Biochemist: How does a small helical binder grip a surface where greasy side chains lie among charged ones and exposed backbone? That is the problem posed by this bacterial DUF695 domain-containing protein.

The target sequence is MTTTEKILLEKYAVKYFIEAYPKPLEELEHSDKPDFTLIDKSDNSKIGVEIAHLWHDKEEAKLLLGRSTPTAHGIMCANDLIEVLNTLLDKKATKIEGYKTHDKYFLVIRVASPIFDKSTFDMYEKDIICPENRYDEIWLVLDEGNGRWTGLKQIKPNNII

The starting minibinder is GPSKSEKIVRAFLAFESQGSVYVKRKSENDGVPPADAYKMFLAENTAAYERQLEQIIEDDRRN

Backbone model:
């Protein structure tokens, strides 16, 4: 994946998040550390956003971006995807440690999988391990099988009843 | 107009979404396990997708 492709995927991920988020968010800046600065139009708070992708298959992403011959492989069961998610959450937990200039910080993870949806993550919610971190909110962005990326699942704050 | 890179990323995201729609319909309508439905999607759609990418790359080289 080229740097340009990575930047473009980040823009689409934040776009999907903004469209699905229940408050009126607007993009102010796409940069580095954090990836985005958003403004919440309801209270003018500034939100720093880190973007990550939860890849069903990193090799499939390369195949689909035209670098290799496609084959059917990758993560095919939910337990394995949850383990990758837990590794990603652990890796990102300290990412924003030195950040100071925003009112809030979000981690937004686009679930890059055609196989797994929100119900998968709901079913395995007790297996999701979110270590100590400074994010105010952590979200998954998902396609619910309607082609529109309208699914959100909040990982933090934890909404288990 | 969109760059080559943006056209490729848009094609990838569209293909990914088409896969999600296909898998959901096969699972709900026919009881096909999601992983099997995805293999069917790839078998039916990968060749057309590869041609789409090749066209994007060729159009960029000519312009």
């Amino acid at each position: 994946m080229t740097t340009t492709e990575k930047i473009l995927l980040e823009k689409y991920a934040v776009k999907y998040f903004i469209e699905a988020y229940p408050k009126p968010l607007e993009e102010l800046e796409h940069s580095d550390k954090p990836d985005f600065t958003l403004i919440d139009k309801s209270d003018n708070s500034k939100i720093g956003v880190e973007i990550a992708h939860l890849w069903h298959d990193k090799e499939e992403a390369k195949l689909l971006l035209g670098r290799s011959t496609p084959t059917a492989h990758g993560i095919m069961c939910a337990n394995d995807l949850i383990e990758v998610l837990n590794t990603l959450l652990d890796k990102k937990a300290t990412k924003i440690e030195g950040y100071k200039t925003h009112d809030k910080y979000f981690l937004v993870i686009r679930v890059a999988s055609p196989i797994f949806d929100k119900s998968t993550f709901d079913m395995y919610e007790k297996d999701i391990i979110c270590p100590e971190n400074r994010y105010d909110e952590i979200w998954l962005v998902l396609d619910e099988g309607n082609g529109r990326w309208t699914g959100l699942k909040q990982i933090k704050p934890n909404n288990i009843i | 107009g969109p760059s080559k890179s943006e056209k490729i990323v848009r094609a990838f995201l569209a293909f990914e979404s088409q896969g999600s729609v296909y898998v959901k319909r096969k699972s709900e309508n026919d009881g096909v396990p999601p992983a099997d439905a995805y293999k069917m999607f790839l078998a039916e759609n990968t060749a057309a997708y590869e041609r789409q990418l090749e066209q994007i790359i060729e159009d960029d080289r000519r312009n």

Structural biologist: Every structure and change in binding here is a prediction, with no measurement behind it. Mutations are always in the two-helix binder, and each variant is compared with the parent sequence, the best design so far.

Biochemist: What comes of isoleucine in place of Val9, alanine in place of Glu16 and glutamine in place of Glu50?

Structural biologist: They are predicted to diminish binding. Ile9 and Gln50 keep the old contacts, but Ala16 loses a salt bridge to target Arg110 and packing against target Ala112 and Trp149, the likeliest cost.

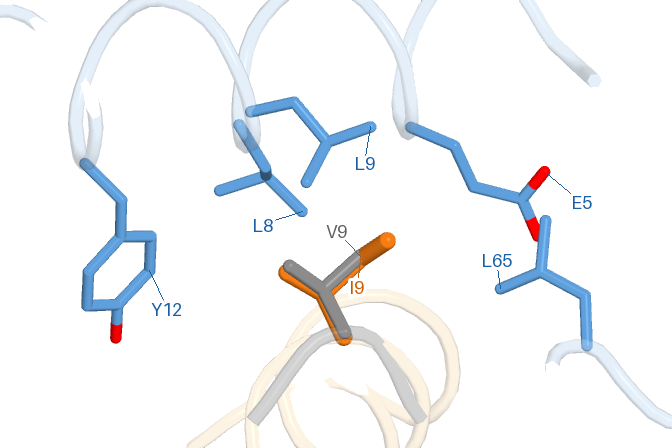
Isoleucine (orange) in place of Val9 (gray), with target Leu8, Leu9 and Tyr12 in blue. The close-ups each come from a single predicted structure, whose polar contacts are dashed; the text counts only contacts that most of the models share.

Biochemist: And isoleucine in place of Phe12, with phenylalanine in place of Leu13?

Structural biologist: That pair is predicted to diminish binding sharply. Phe13 reaches additional target residues, but Ile12 loses target Leu9 and Trp55. An aromatic ring next door apparently cannot compensate.

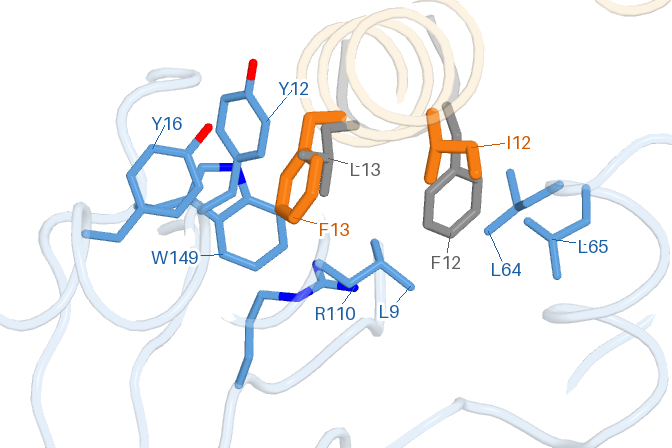
Isoleucine in place of Phe12 and phenylalanine in place of Leu13, with target Leu9, Tyr12 and Leu64.

Biochemist: Aspartate in place of Glu16, and arginine in place of Thr46?

Structural biologist: This variant is predicted to diminish binding. The shorter Asp16 still pairs with target Arg110 but loses its packing. Arg46 leaves target Pro70 for target Glu60, which loses its hydrogen bond to binder Tyr38.

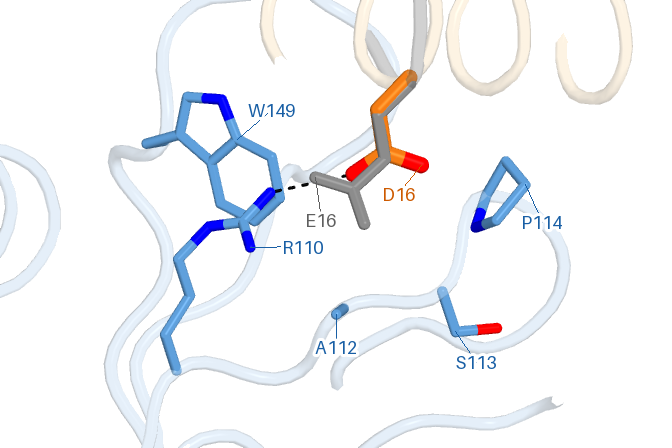
Aspartate in place of Glu16, with target Arg110, Ala112 and Trp149.

Biochemist: Suppose aspartate in place of Glu16 comes with valine in place of Ser17 and isoleucine in place of Leu53.

Structural biologist: That too is predicted to diminish binding. Asp16 again loses packing and sits near the like-charged target Asp143. Valine lacks the hydroxyl that bonds to target Asp143 and Trp149, while position 53 stays peripheral.

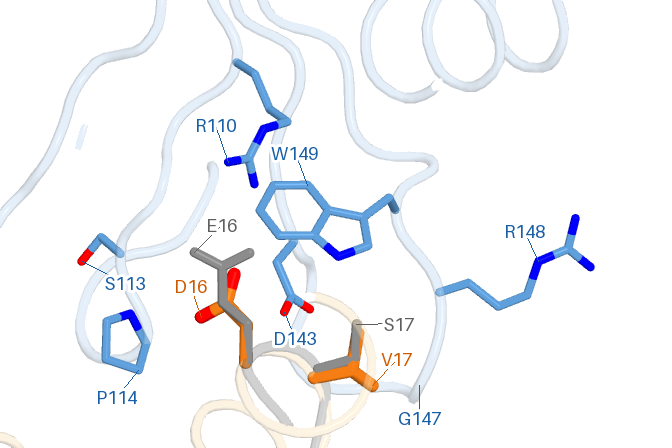
Aspartate in place of Glu16 and valine in place of Ser17, with target Arg110, Asp143 and Trp149.

Biochemist: What about valine in place of Glu6 and isoleucine in place of Leu42?

Structural biologist: Predicted binding is essentially unchanged, so the parent sequence stays. Val6 rests against target Leu8 as glutamate does, and position 42 gives up only glancing contacts.

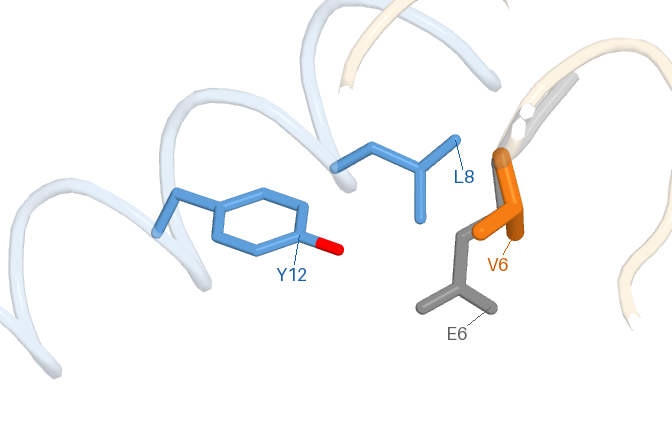
Valine in place of Glu6, with target Leu8 and Tyr12.

Biochemist: Arginine in place of Ser5, with proline in place of Tyr38?

Structural biologist: These are predicted to diminish binding greatly. Arg5 gains a hydrogen bond to target Thr4, but Pro38 loses target Glu60 and Pro114. Proline may also distort the second helix.

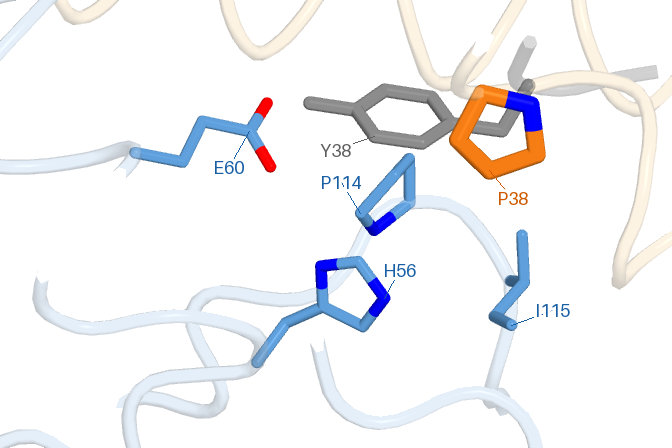
Proline in place of Tyr38, with target Glu60, Pro114 and Ile115.

Biochemist: How about leucine in place of Arg10 and arginine in place of Tyr38?

Structural biologist: Together they are predicted to diminish binding. Leu10 trades a hydrogen bond to target Tyr12 for packing. Arg38 keeps target Pro114 and Ile115 and pairs with target Glu60, so a new salt bridge guarantees no gain.

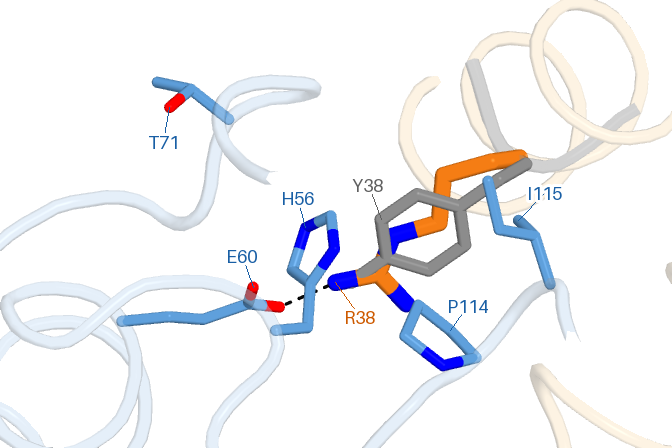
Arginine in place of Tyr38, with target Glu60, Pro114 and Ile115.

Biochemist: Lysine in place of Ser5, and phenylalanine in place of Ser17?

Structural biologist: The combination is predicted to diminish binding. Lys5 settles against target Thr4, but Phe17 forfeits the hydrogen bonds to target Asp143 and Trp149. As with valine, a small hydroxyl seems preferable there.

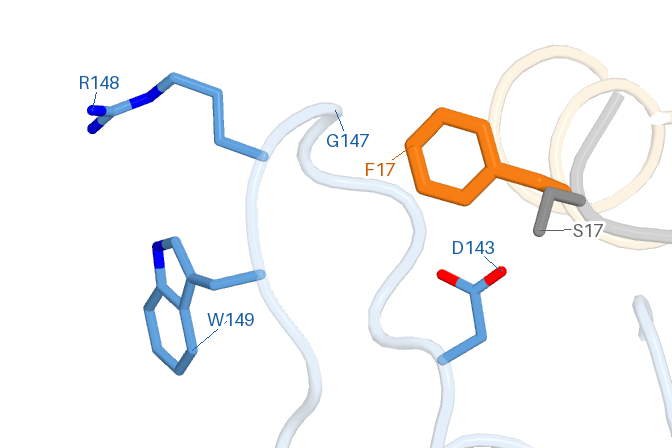
Phenylalanine in place of Ser17, with target Asp143, Gly147 and Trp149.

Biochemist: What follows from asparagine in place of Val9 and valine in place of Tyr49?

Structural biologist: They are predicted to diminish binding severely, and the binder cannot be reliably placed. In the parent sequence, Val9 nestles among target Leu8, Leu9 and Tyr12, probably poor surroundings for an amide. Valine also cannot reproduce Tyr49's hydrogen bond to the backbone of target Leu64.

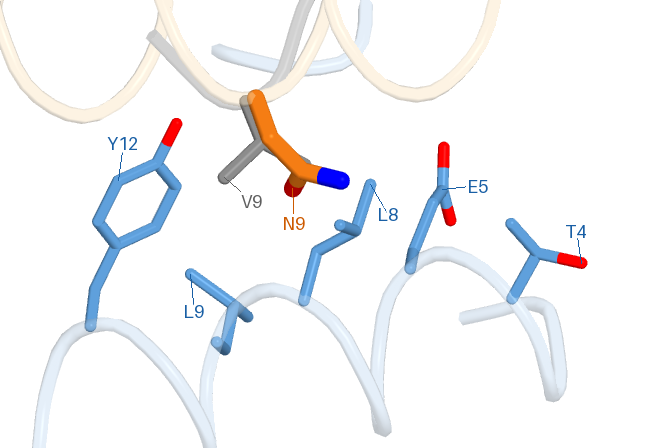
Asparagine in place of Val9, with target Leu8, Leu9 and Tyr12.

Biochemist: And tyrosine in place of Ser5, with arginine in place of Val9?

Structural biologist: This is also predicted to diminish binding severely, leaving no trustworthy arrangement to inspect. Ser5 only grazes the target, so I suspect the long, charged arginine in valine's largely nonpolar niche.

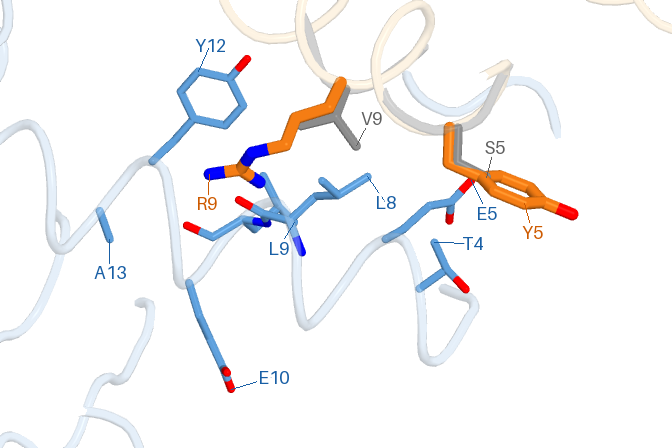
Tyrosine in place of Ser5 and arginine in place of Val9, overlaid on the parent's pose, with target Thr4, Leu8 and Tyr12.

Biochemist: Asparagine in place of Tyr38, and phenylalanine in place of Tyr49?

Structural biologist: Those mutations are predicted to diminish binding. Both positions retain some packing, but their hydrogen bonds to target Glu60 and the target Leu64 backbone vanish, suggesting that at least one hydroxyl matters.

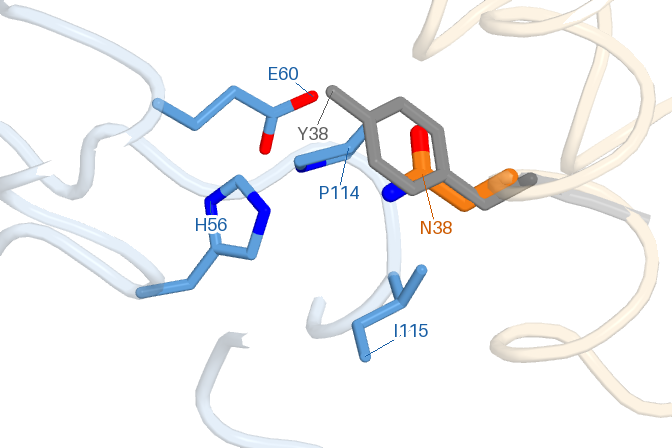
Asparagine in place of Tyr38, with target Glu60, Pro114 and Ile115.

Biochemist: What of glutamate in place of Leu13, leucine in place of Glu16 and methionine in place of Leu53?

Structural biologist: This variant is predicted to boost binding and becomes the parent sequence. Glu13 takes over the salt bridge to target Arg110, while Leu16 lies against target Ala112, Pro114 and Trp149. Binder Ser20 gains a hydrogen bond to target Asp143, binder Arg10 loses its bond to target Tyr12, and Met53 stays marginal. Dividing charge pairing and packing between two residues plausibly helps, though no mutation is isolated.

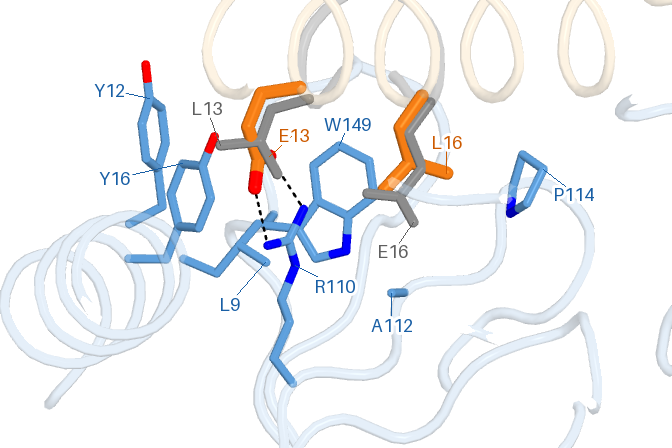
Glutamate in place of Leu13 and leucine in place of Glu16, with target Arg110, Pro114 and Trp149.

Biochemist: Lysine in place of Arg10, leucine in place of Lys24 and phenylalanine in place of Leu42?

Structural biologist: They are predicted to diminish binding drastically. In the parent sequence, Lys24 meets target Gly145 and Leu42 meets target Pro70 and Thr71. A ring might crowd the latter loop, but without a dependable model the cause is unclear.

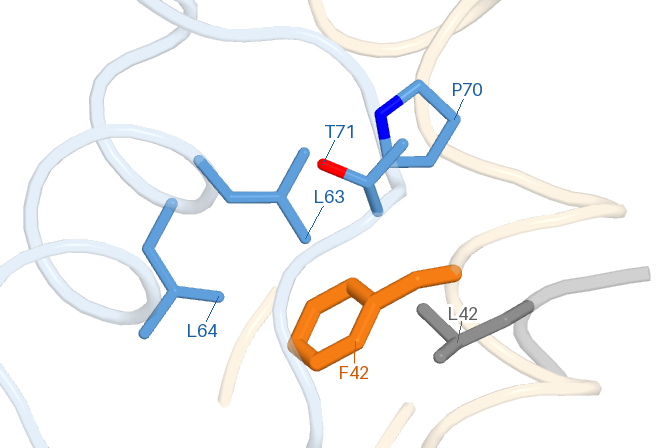
Phenylalanine in place of Leu42, with target Pro70 and Thr71.

Biochemist: Consider arginine in place of Val9, methionine in place of Glu13 and tryptophan in place of Leu42.

Structural biologist: That set is predicted to diminish binding greatly, with no credible docking. It puts charge in a greasy niche, removes the partner of target Arg110 and adds bulk beside target Pro70. Any of these could contribute.

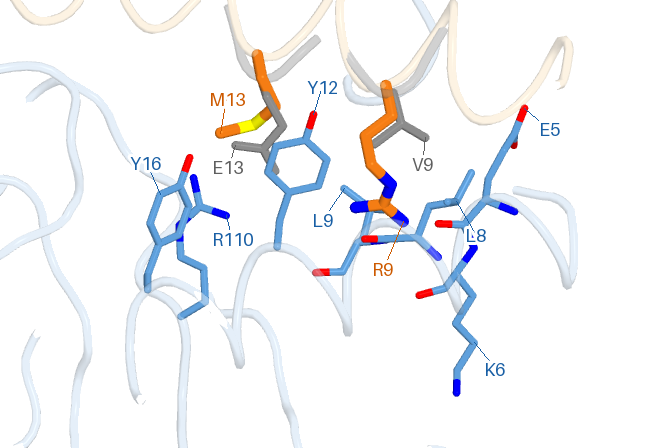
Arginine in place of Val9 and methionine in place of Glu13, overlaid on the parent's pose, with target Leu9, Tyr12 and Arg110.

Biochemist: Glutamate in place of Leu16, with alanine in place of Gly19?

Structural biologist: These are predicted to diminish binding sharply. Glu16 regains target Arg110 and Ala19 presses against target Pro114, but binder Ser20 loses that proline and its hydrogen bond to target Asp143. Binder Glu13 and Glu16 may repel each other, or the added methyl may shift the helix.

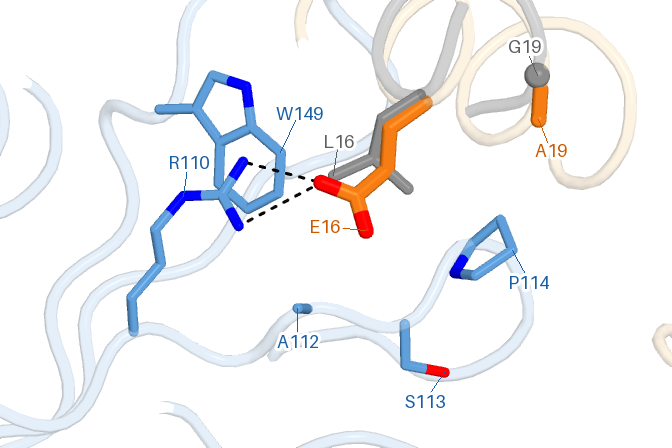
Glutamate in place of Leu16 and alanine in place of Gly19, with target Arg110, Pro114 and Trp149.

Biochemist: And proline in place of Glu6, methionine in place of Glu13 and valine in place of Leu42?

Structural biologist: The trio is predicted to diminish binding severely, and the binder's position becomes uncertain. Methionine cannot form the salt bridge to target Arg110, proline may disturb the first helix, and valine may fall short of target Pro70.

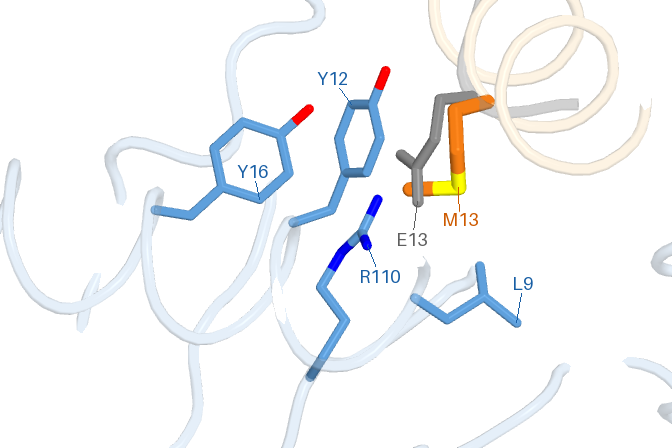
Methionine in place of Glu13, overlaid on the parent's pose, with target Tyr12, Tyr16 and Arg110.

Biochemist: Glutamate in place of Arg10, and glutamine in place of Ala35?

Structural biologist: They are predicted to boost binding, and both join the parent sequence. Position 10 still only brushes target Tyr12, position 35 moves from target Met76 to Ile115, and binder Glu13 gains a hydrogen bond to target Tyr16. These small shifts don't clearly explain the gain.

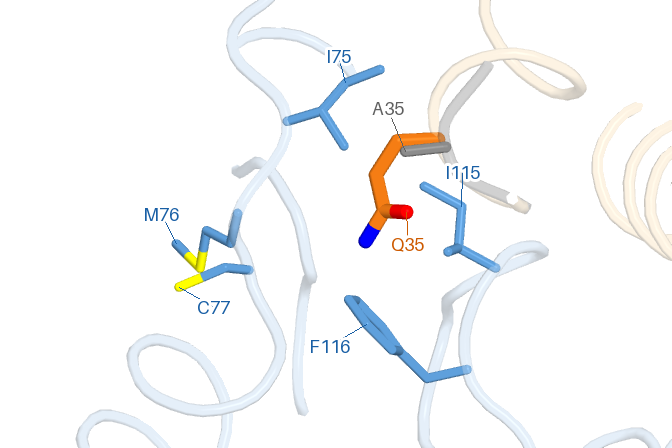
Glutamine in place of Ala35, with target Met76 and Ile115.

Biochemist: How about aspartate in place of Glu6, leucine in place of Phe12 and alanine in place of Phe15?

Structural biologist: This variant is predicted to diminish binding. Ala15 picks up target Leu64, but Asp6 nearly loses target Leu8. Leu12, like isoleucine earlier, misses target Trp55, which seems to need the aromatic ring's reach.

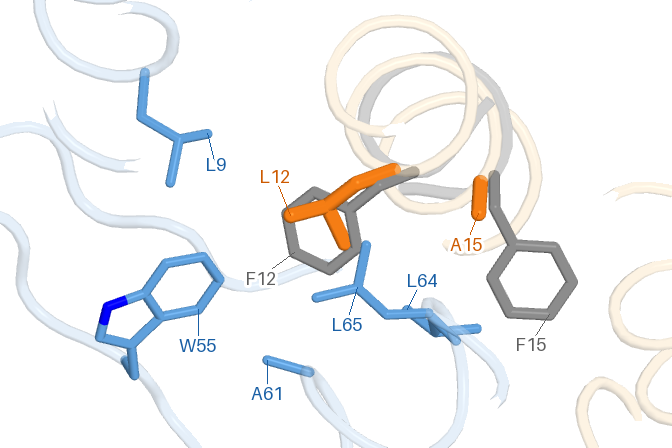
Leucine in place of Phe12 and alanine in place of Phe15, with target Leu9, Trp55 and Leu64.

Biochemist: Tyrosine in place of Phe15, with lysine in place of Ser20?

Structural biologist: The pair is predicted to diminish binding greatly. Tyr15 meets target Leu64, and Lys20 swaps the hydrogen bond to target Asp143 for bonds to the backbone of target Ser113 and Phe116. Meanwhile binder Leu16 loses target Trp149 and binder Ser17 loses target Gly147, so the longer side chain may unseat its neighbors.

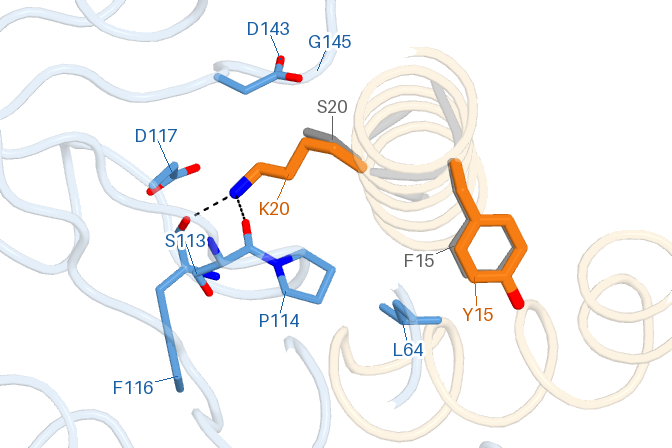
Tyrosine in place of Phe15 and lysine in place of Ser20, with target Leu64, Ser113, Phe116 and Asp143.

Biochemist: Which design comes out best?

Structural biologist: The one carrying Glu10, Glu13, Leu16, Gln35 and Met53, which together are predicted to boost binding greatly over the start, with a confidently modelled interface.

Its sequence is GPSKSEKIVEAFEAFLSQGSVYVKRKSENDGVPPQDAYKMFLAENTAAYERQMEQIIEDDRRN

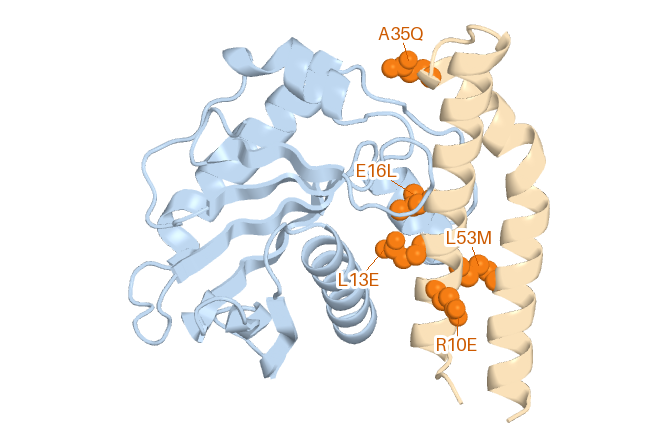
The final complex, with the target pale blue, the binder pale orange and side chains changed from the start as orange spheres.

Biochemist: So what does this target want from a binder?

Structural biologist: Since the mutations come in groups, individual preferences are inferences. On the binder's first helix, the predictions favor compact, nonpolar Val9 against target Leu8, Leu9 and Tyr12, and aromatic Phe12 reaching target Trp55. They favor acidic Glu13 for target Arg110, hydrophobic Leu16 against target Trp149, and the small hydroxyls of Ser17 and Ser20 beside the target loop from Asp143 to Trp149. On the second helix, Tyr38 supplies both packing and a hydrogen bond to target Glu60.

The predictions argue against polar or charged residues at binder position 9, acids at both 13 and 16, added bulk at 17, 19, 20 or 42, and proline within either helix. Extra contacts seem to help little when they displace these central ones.